The target is a bacterial adenylate kinase.

Target sequence: MYNKTLVILLSGKAGMGKTLAAKILKDCFISKNLNVINSSFATGAKEIAYKYIGWDGIKDEKGRKLLQILGTDVGRKYNPDCWVEYLLRTLENTSNFPYDVVIIDDWRFPNEFEYFKDEPLYNVVKVKILSREIKTYLNHDCGNHISENSLPEDKSYYNYTVFNDFIESNFLEKLAGLCDKLDSLQSKF

Starting binder sequence: MAKKKLSKEERKELKKELSEELKESFKDMFKNLRKELEKGDLDPKQVIRIAAAMKDLGKERYKDALGEEPDDSLDDLYDEFKEEIEEEEEEEEQ

All structures and effects on binding described here are computed estimates, and none has been tested by experiment.

## Candidate 1

A52E + E60A changes the binder's second helix, where A52 has no consistent partner and E60 lies against target R89. The pair is expected to enhance affinity greatly and becomes the parent sequence. E52 now rests on target Y52, and A60 still meets R89, although binder M54 loses target Y78. The longer side chain at 52 may add useful surface, but either mutation could be responsible.

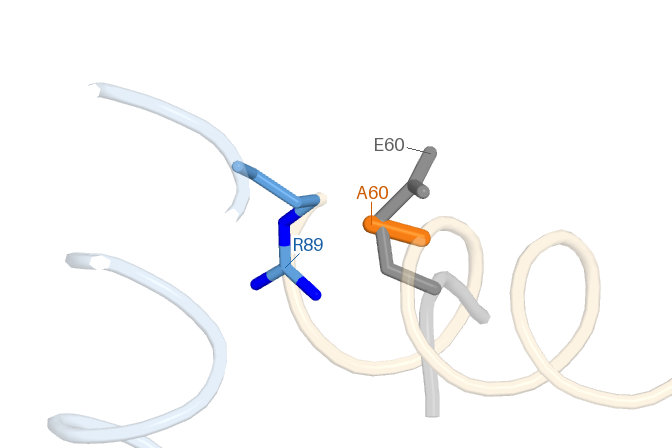
E60A beside target R89, with the old side chain in gray, the new one in orange and target residues in blue. Only one of the repeated predictions is pictured each time, with dashes for its possible hydrogen bonds; the description keeps to bonds found in a majority of the models.

## Candidate 2

L33W + D41Y replaces a first-helix leucine that grazes target V74 and a loop aspartate that forms a salt bridge with target K65. The candidate comes out far behind in the prediction, with no reliable binding orientation. Tyrosine cannot supply the negative charge that suits K65, and tryptophan may be too bulky at 33.

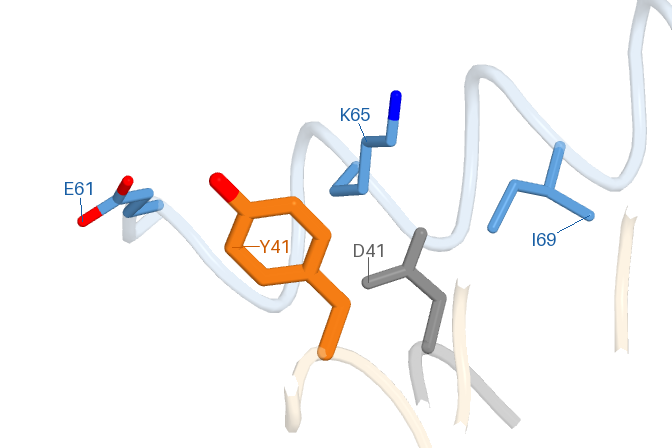
D41Y with target E61, K65 and I69.

## Candidate 3

In L42Q + D56E, the loop leucine being replaced contacts target I69, and the second-helix aspartate hydrogen-bonds to target Y52. This ranks much lower, and the binder's placement is uncertain. Glutamine is a polar partner for a greasy isoleucine, while glutamate's extra carbon could misalign the hydrogen bond.

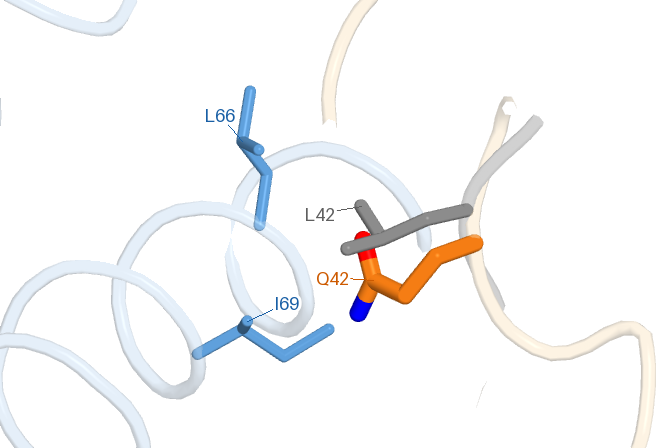
L42Q, overlaid on the parent's pose, with target L66 and I69.

## Candidate 4

M54Y + G58W puts aromatic rings on the second helix, where M54 touches target V74 and G58 has no regular contact. The pair is expected to reduce affinity sharply. No trustworthy complex emerges, perhaps because rings one turn apart prevent the helix from seating.

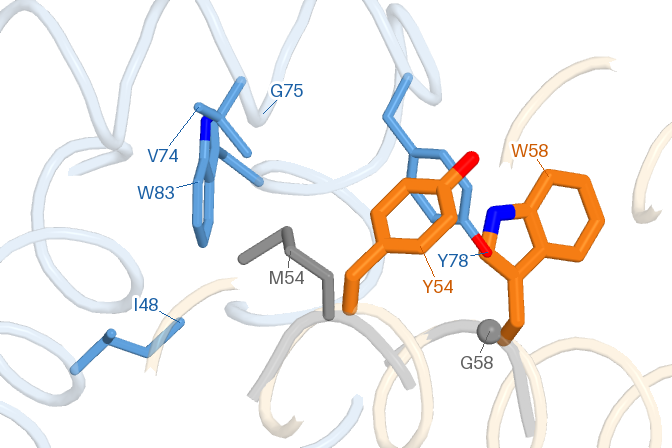
M54Y + G58W, overlaid on the parent's pose, with target I48, V74, G75, Y78 and W83.

## Candidate 5

E52N + L57F alters the binder's contact with target Y52 and the leucine lying against target W83 and Y86. The prediction puts it well behind. N52 only brushes Y52, while F57 keeps both aromatic neighbors and adds target I48, and binder M54 regains target Y78. Those additions evidently do not compensate: the shorter reach at 52 may be costly, or the rigid ring may fit less comfortably than leucine.

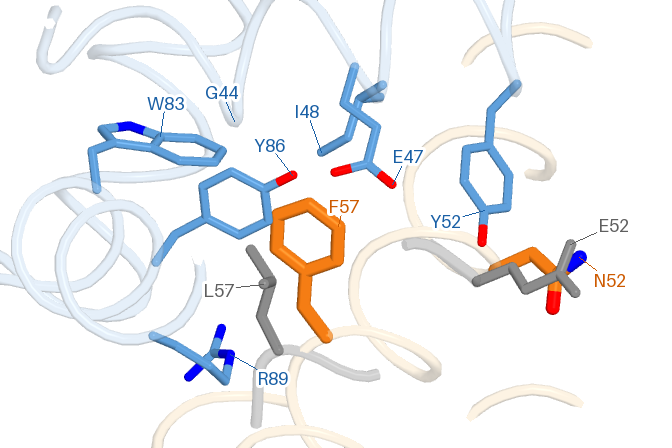
L57F + E52N with target G44, E47, I48, Y52, W83, Y86 and R89.

## Candidate 6

D28S + E36Y removes acids from the first helix. D28 has no persistent partner, while E36 touches target I69 and sits near the like charge of target D73. The candidate ranks higher and is the new parent sequence, retaining A52E + E60A.

Y36 lies against both I69 and D73 and hydrogen-bonds to the latter. Binder R49 also picks up target I53, while S28 stays unengaged. Trading repulsion for a hydrogen bond is an attractive explanation, though the serine's share is unknown.

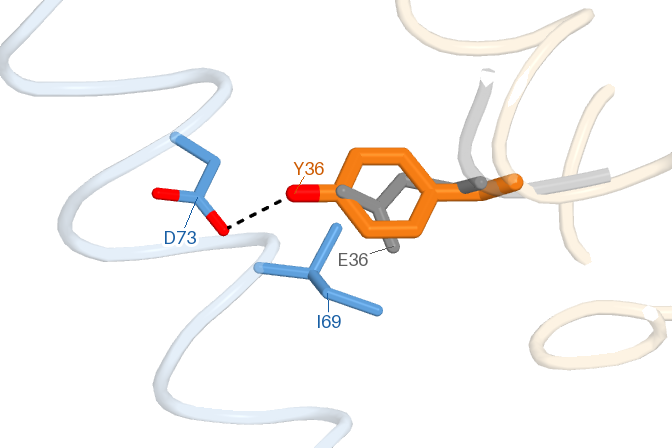
E36Y with target I69 and D73.

## Candidate 7

Y36W + R61Q + D64L replaces that tyrosine, a second-helix arginine touching target N79, and an aspartate salt-bridged to target R89. Predicted affinity drops steeply, and the model cannot settle on an arrangement. Tryptophan lacks the hydroxyl suited to target D73, and leucine cannot pair with R89's charge, so there are several possible causes.

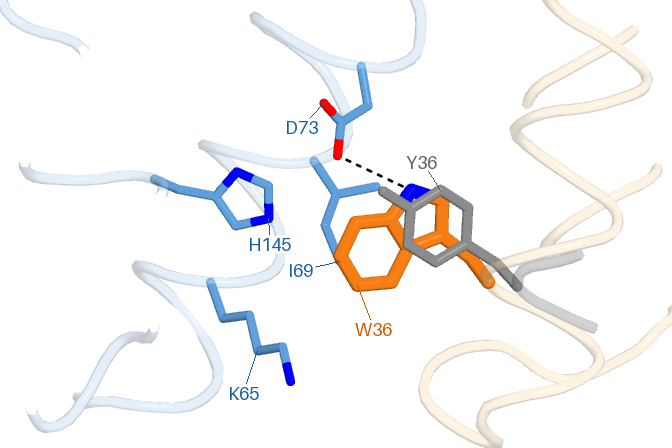
Y36W with target K65, I69, D73 and H145.

## Candidate 8

Q46I + R49Q acts near the start of the second helix. Both original residues touch target I53, and R49 also lies along target Y52 and hydrogen-bonds to its backbone. This comes out far behind in the prediction.

I46 keeps I53, while Q49 keeps only the Y52 interactions. Binder L33 loses target V74 as binder I50 gains it, and binder S25 bonds to the backbone of target Y78. These modest rearrangements do not explain so large a decline.

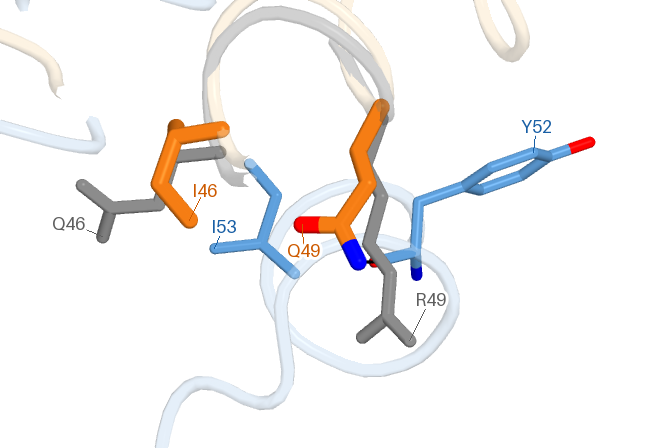
R49Q + Q46I with target Y52 and I53.

## Candidate 9

Y36D + L57M exchanges the tyrosine at target I69 and D73 and the leucine at target W83 and Y86. It ranks far lower. M57 retains its partners, but D36, though still on I69, loses the hydrogen bond and brings negative charge back beside D73. Binder R49 lets go of target I53, and binder R61 gains a salt bridge to target E85. Renewed repulsion probably contributes to the result.

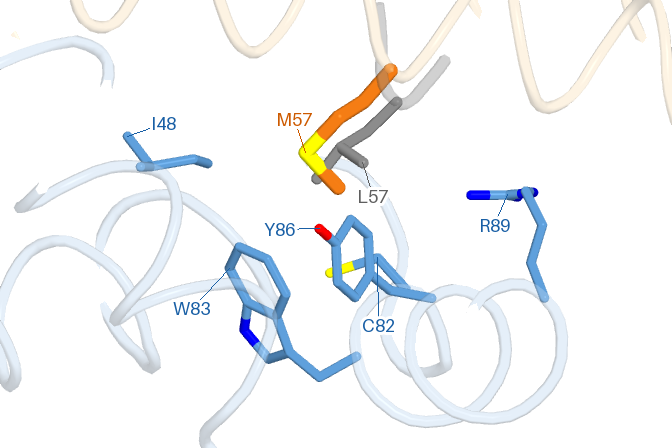
L57M with target I48, C82, W83, Y86 and R89.

## Candidate 10

L33D + L42M replaces leucines that contact target V74 and I69, respectively. A large reduction in affinity is expected. M42 still meets I69, but D33 hardly reaches V74, and binder R49 loses target I53. A carboxylate is a poor companion for valine and may also disturb the binder's own core.

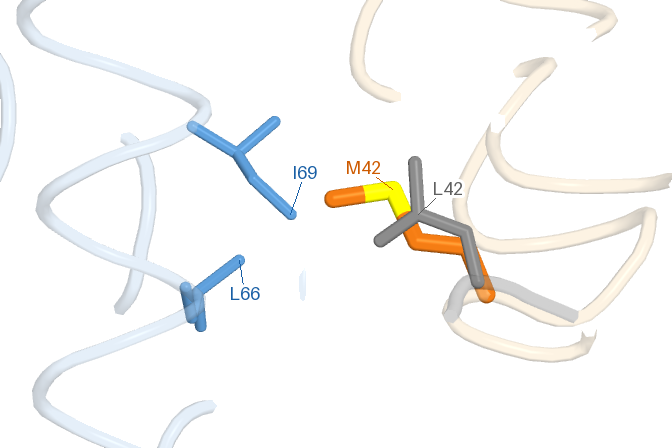
L42M with target L66 and I69.

## Candidate 11

Y36L + Q46Y changes the binder's hydrogen-bond partner for target D73 and the glutamine against target I53. The candidate falls well behind in the prediction. L36 only skims target I69 and leaves D73, while Y46 stays on I53. Binder I50 gains target V74, but binder D41 no longer rests against target K65, and binder R49 loses I53 and its bond to the target Y52 backbone. Hydrophobicity alone appears insufficient at 36, though Y46 could also be disruptive.

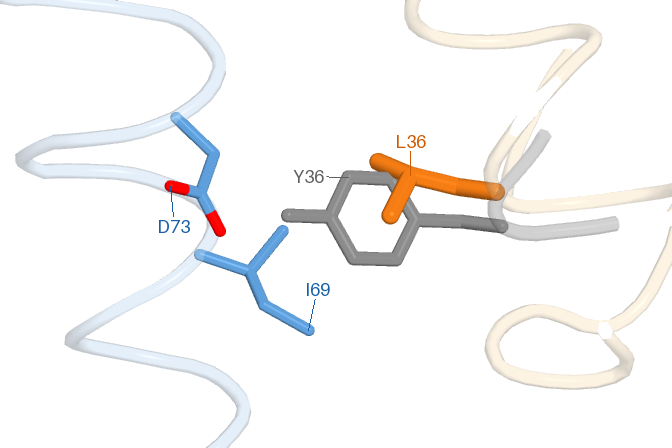
Y36L with target I69 and D73.

## Candidate 12

L33F + A53L enlarges the binder leucine on target V74 and the binder alanine tucked against target I48 and Y52. It ranks much lower, and the binder shifts. F33 has no lasting contact, and L53 meets V74 instead of the alanine's partners.

Binder Y36 loses its hydrogen bond to target D73, binder M29 moves from V74 to D73, and binder S25 leaves target Y78. New contacts form with target K62 and K65. The movement suggests that the alanine's niche is too shallow for leucine.

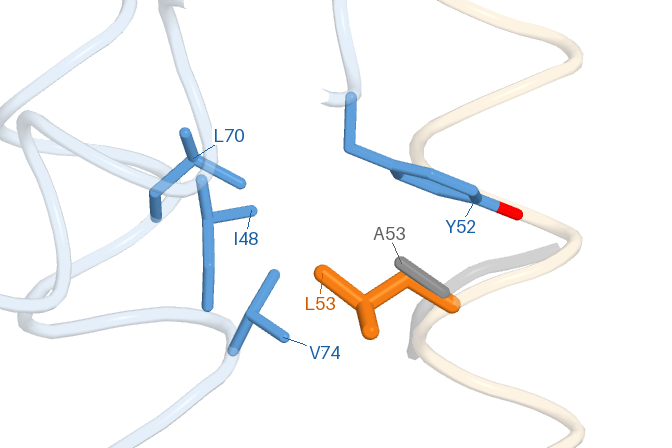
A53L with target I48, Y52, L70 and V74, the parent overlaid on the new pose.

## Candidate 13

L42I + I50V + R61V places beta-branched side chains at binder positions touching target I69, I53 and N79, respectively. The combination is expected to reduce affinity substantially and gives no dependable docking. Altered shape at 42, shorter reach at 50 and valine's weak preference for helices could each matter.

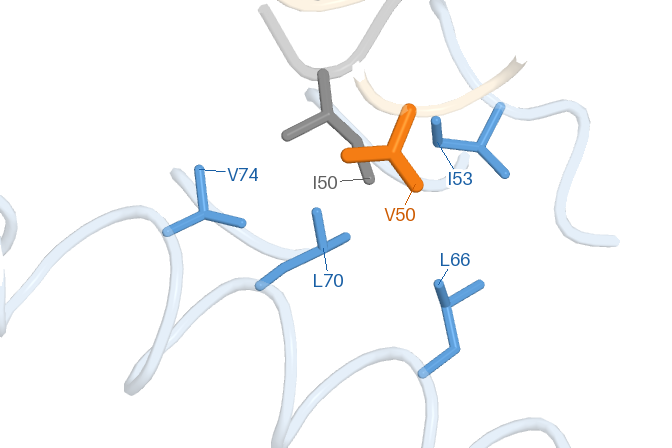
I50V with target I53, L66, L70 and V74.

## Candidate 14

F26Q + L42E replaces a first-helix phenylalanine, currently without a stable target partner, and the loop leucine on target I69. The prediction leaves it far behind, with the binding mode unresolved. Charge is ill suited to I69, and F26 may help hold the binder's helices together.

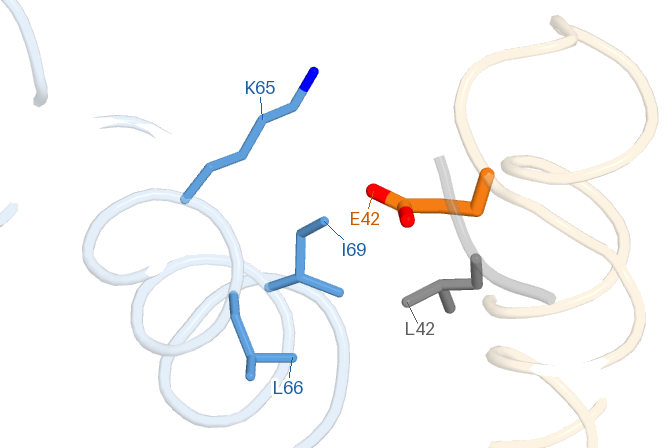
L42E with target K65, L66 and I69.

## Candidate 15

K3V + S25M + R61N changes an unengaged lysine near the binder's N terminus, a first-helix serine on target Y78, and the arginine on target N79. This ranks considerably lower. V3 remains unengaged, M25 keeps Y78, and N61 trades N79 for hydrogen bonds to target E85 and R89. Binder R49 loses target I53. The contacts offer no clear reason for a setback this large.

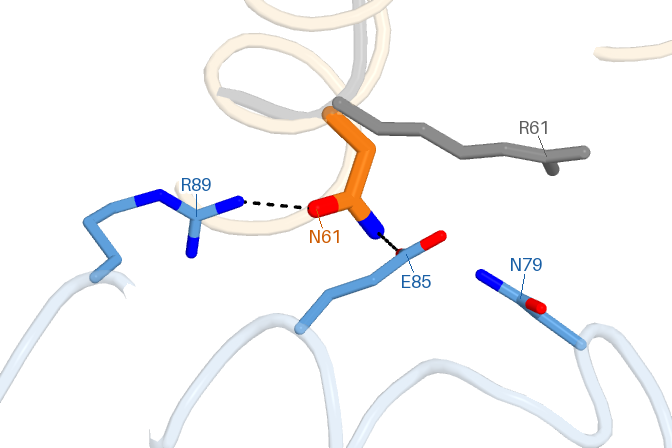
R61N with target N79, E85 and R89.

## Candidate 16

M29Y + D56Q + A60S involves the first-helix methionine on target V74, the aspartate bonded to target Y52, and the alanine against target R89. Affinity is expected to fall markedly, and no convincing complex forms in the model. A stiff ring may fit V74 less well than methionine, and a neutral amide may be a weaker partner for Y52.

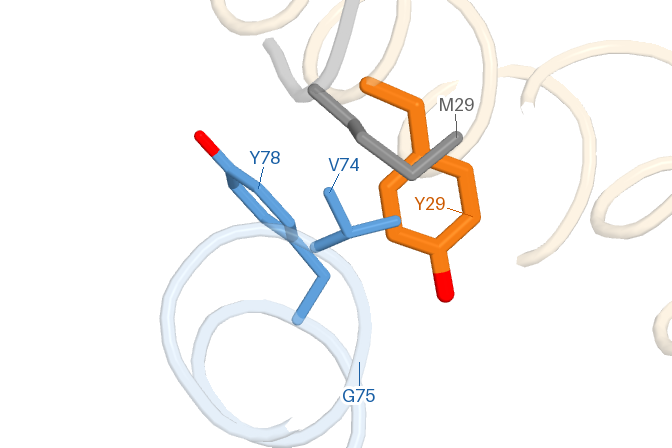
M29Y with target V74, G75 and Y78.

## Candidate 17

L33R + M54D introduces charges at binder positions that both touch target V74. It comes out a long way behind in the prediction, and its orientation is unreliable. Burying charge against this nonpolar patch would mean shedding water with little in return, a plausible cause.

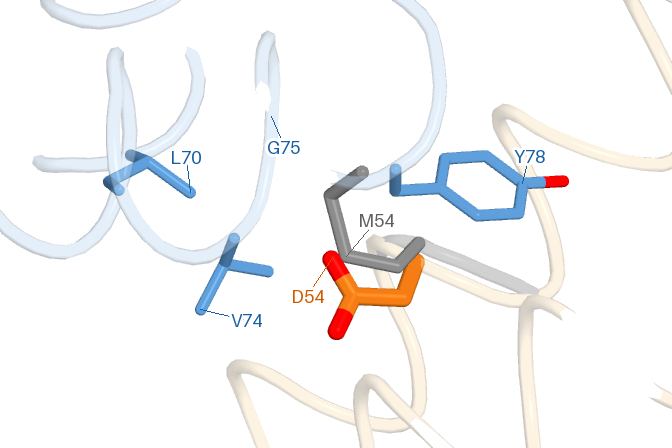
M54D, overlaid on the parent's pose, with target L70, V74, G75 and Y78.

## Candidate 18

K8P + K45R + R49G changes lysines in the first and second helices, neither with a regular target contact, and the arginine that touches target Y52 and I53 and bonds to the Y52 backbone. The set is expected to enhance affinity and is carried forward.

P8 stays unengaged, R45 grazes I53, and G49 only brushes Y52 and I53. Binder D56 now also rests against Y52, while binder S25 and L33 lose target Y78 and V74, respectively. The arginine at 49 is apparently dispensable in this combination, but the contacts do not explain the gain.

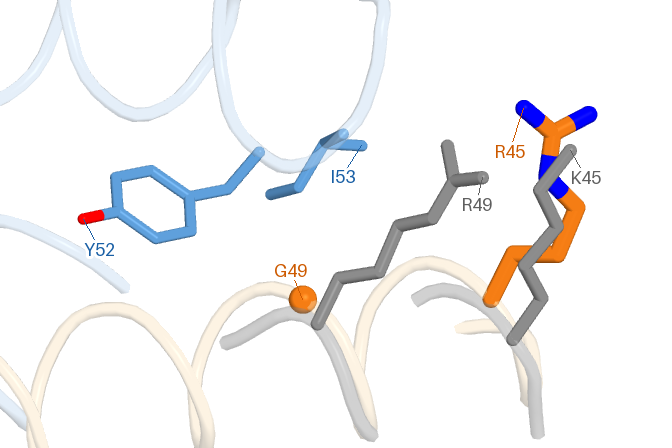
R49G + K45R with target Y52 and I53.

## The final design

Candidate 18 is the best overall and ranks far above the starting binder, with a confidently modeled interface. It carries K8P + D28S + E36Y + K45R + R49G + A52E + E60A.

Final binder sequence: MAKKKLSPEERKELKKELSEELKESFKSMFKNLRKYLEKGDLDPRQVIGIAEAMKDLGKARYKDALGEEPDDSLDDLYDEFKEEIEEEEEEEEQ

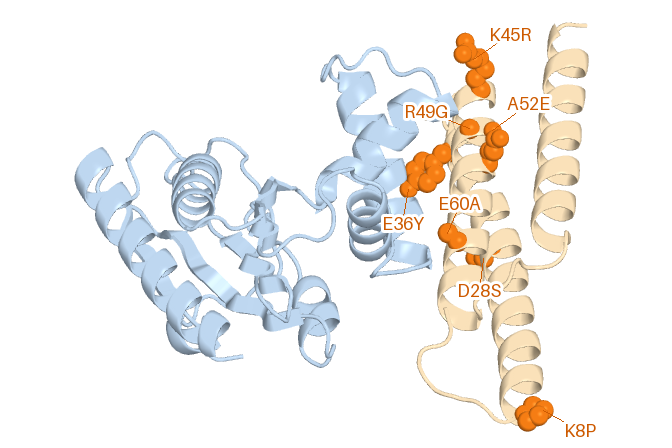
The final complex, with the target in pale blue, the binder in pale orange and side chains that differ from the start as orange spheres.

## What the target wants

The predictions favor a nonpolar center of moderately sized side chains. Binder M29 and M54 cover target V74, I50 spans target I53, L70 and V74, L42 meets target I69, and L57 lies against target W83 and Y86. A small residue suits binder position 53, beside target I48 and Y52.

Around that center, they favor matched polar partners: binder Y36 for target D73, D41 for target K65, D56 and E52 for target Y52, and D64 for target R89, with alanine sufficient at 60. In the final model, binder S28 also hydrogen-bonds to target Y78, and binder N32 to the D73 backbone.

The predictions disfavor an acid facing target D73, charge against the nonpolar patch, extra bulk at binder positions 29, 53, 54 and 58, and replacement of binder L33 or L42. Because mutations always came in groups, these preferences for individual positions remain inferences.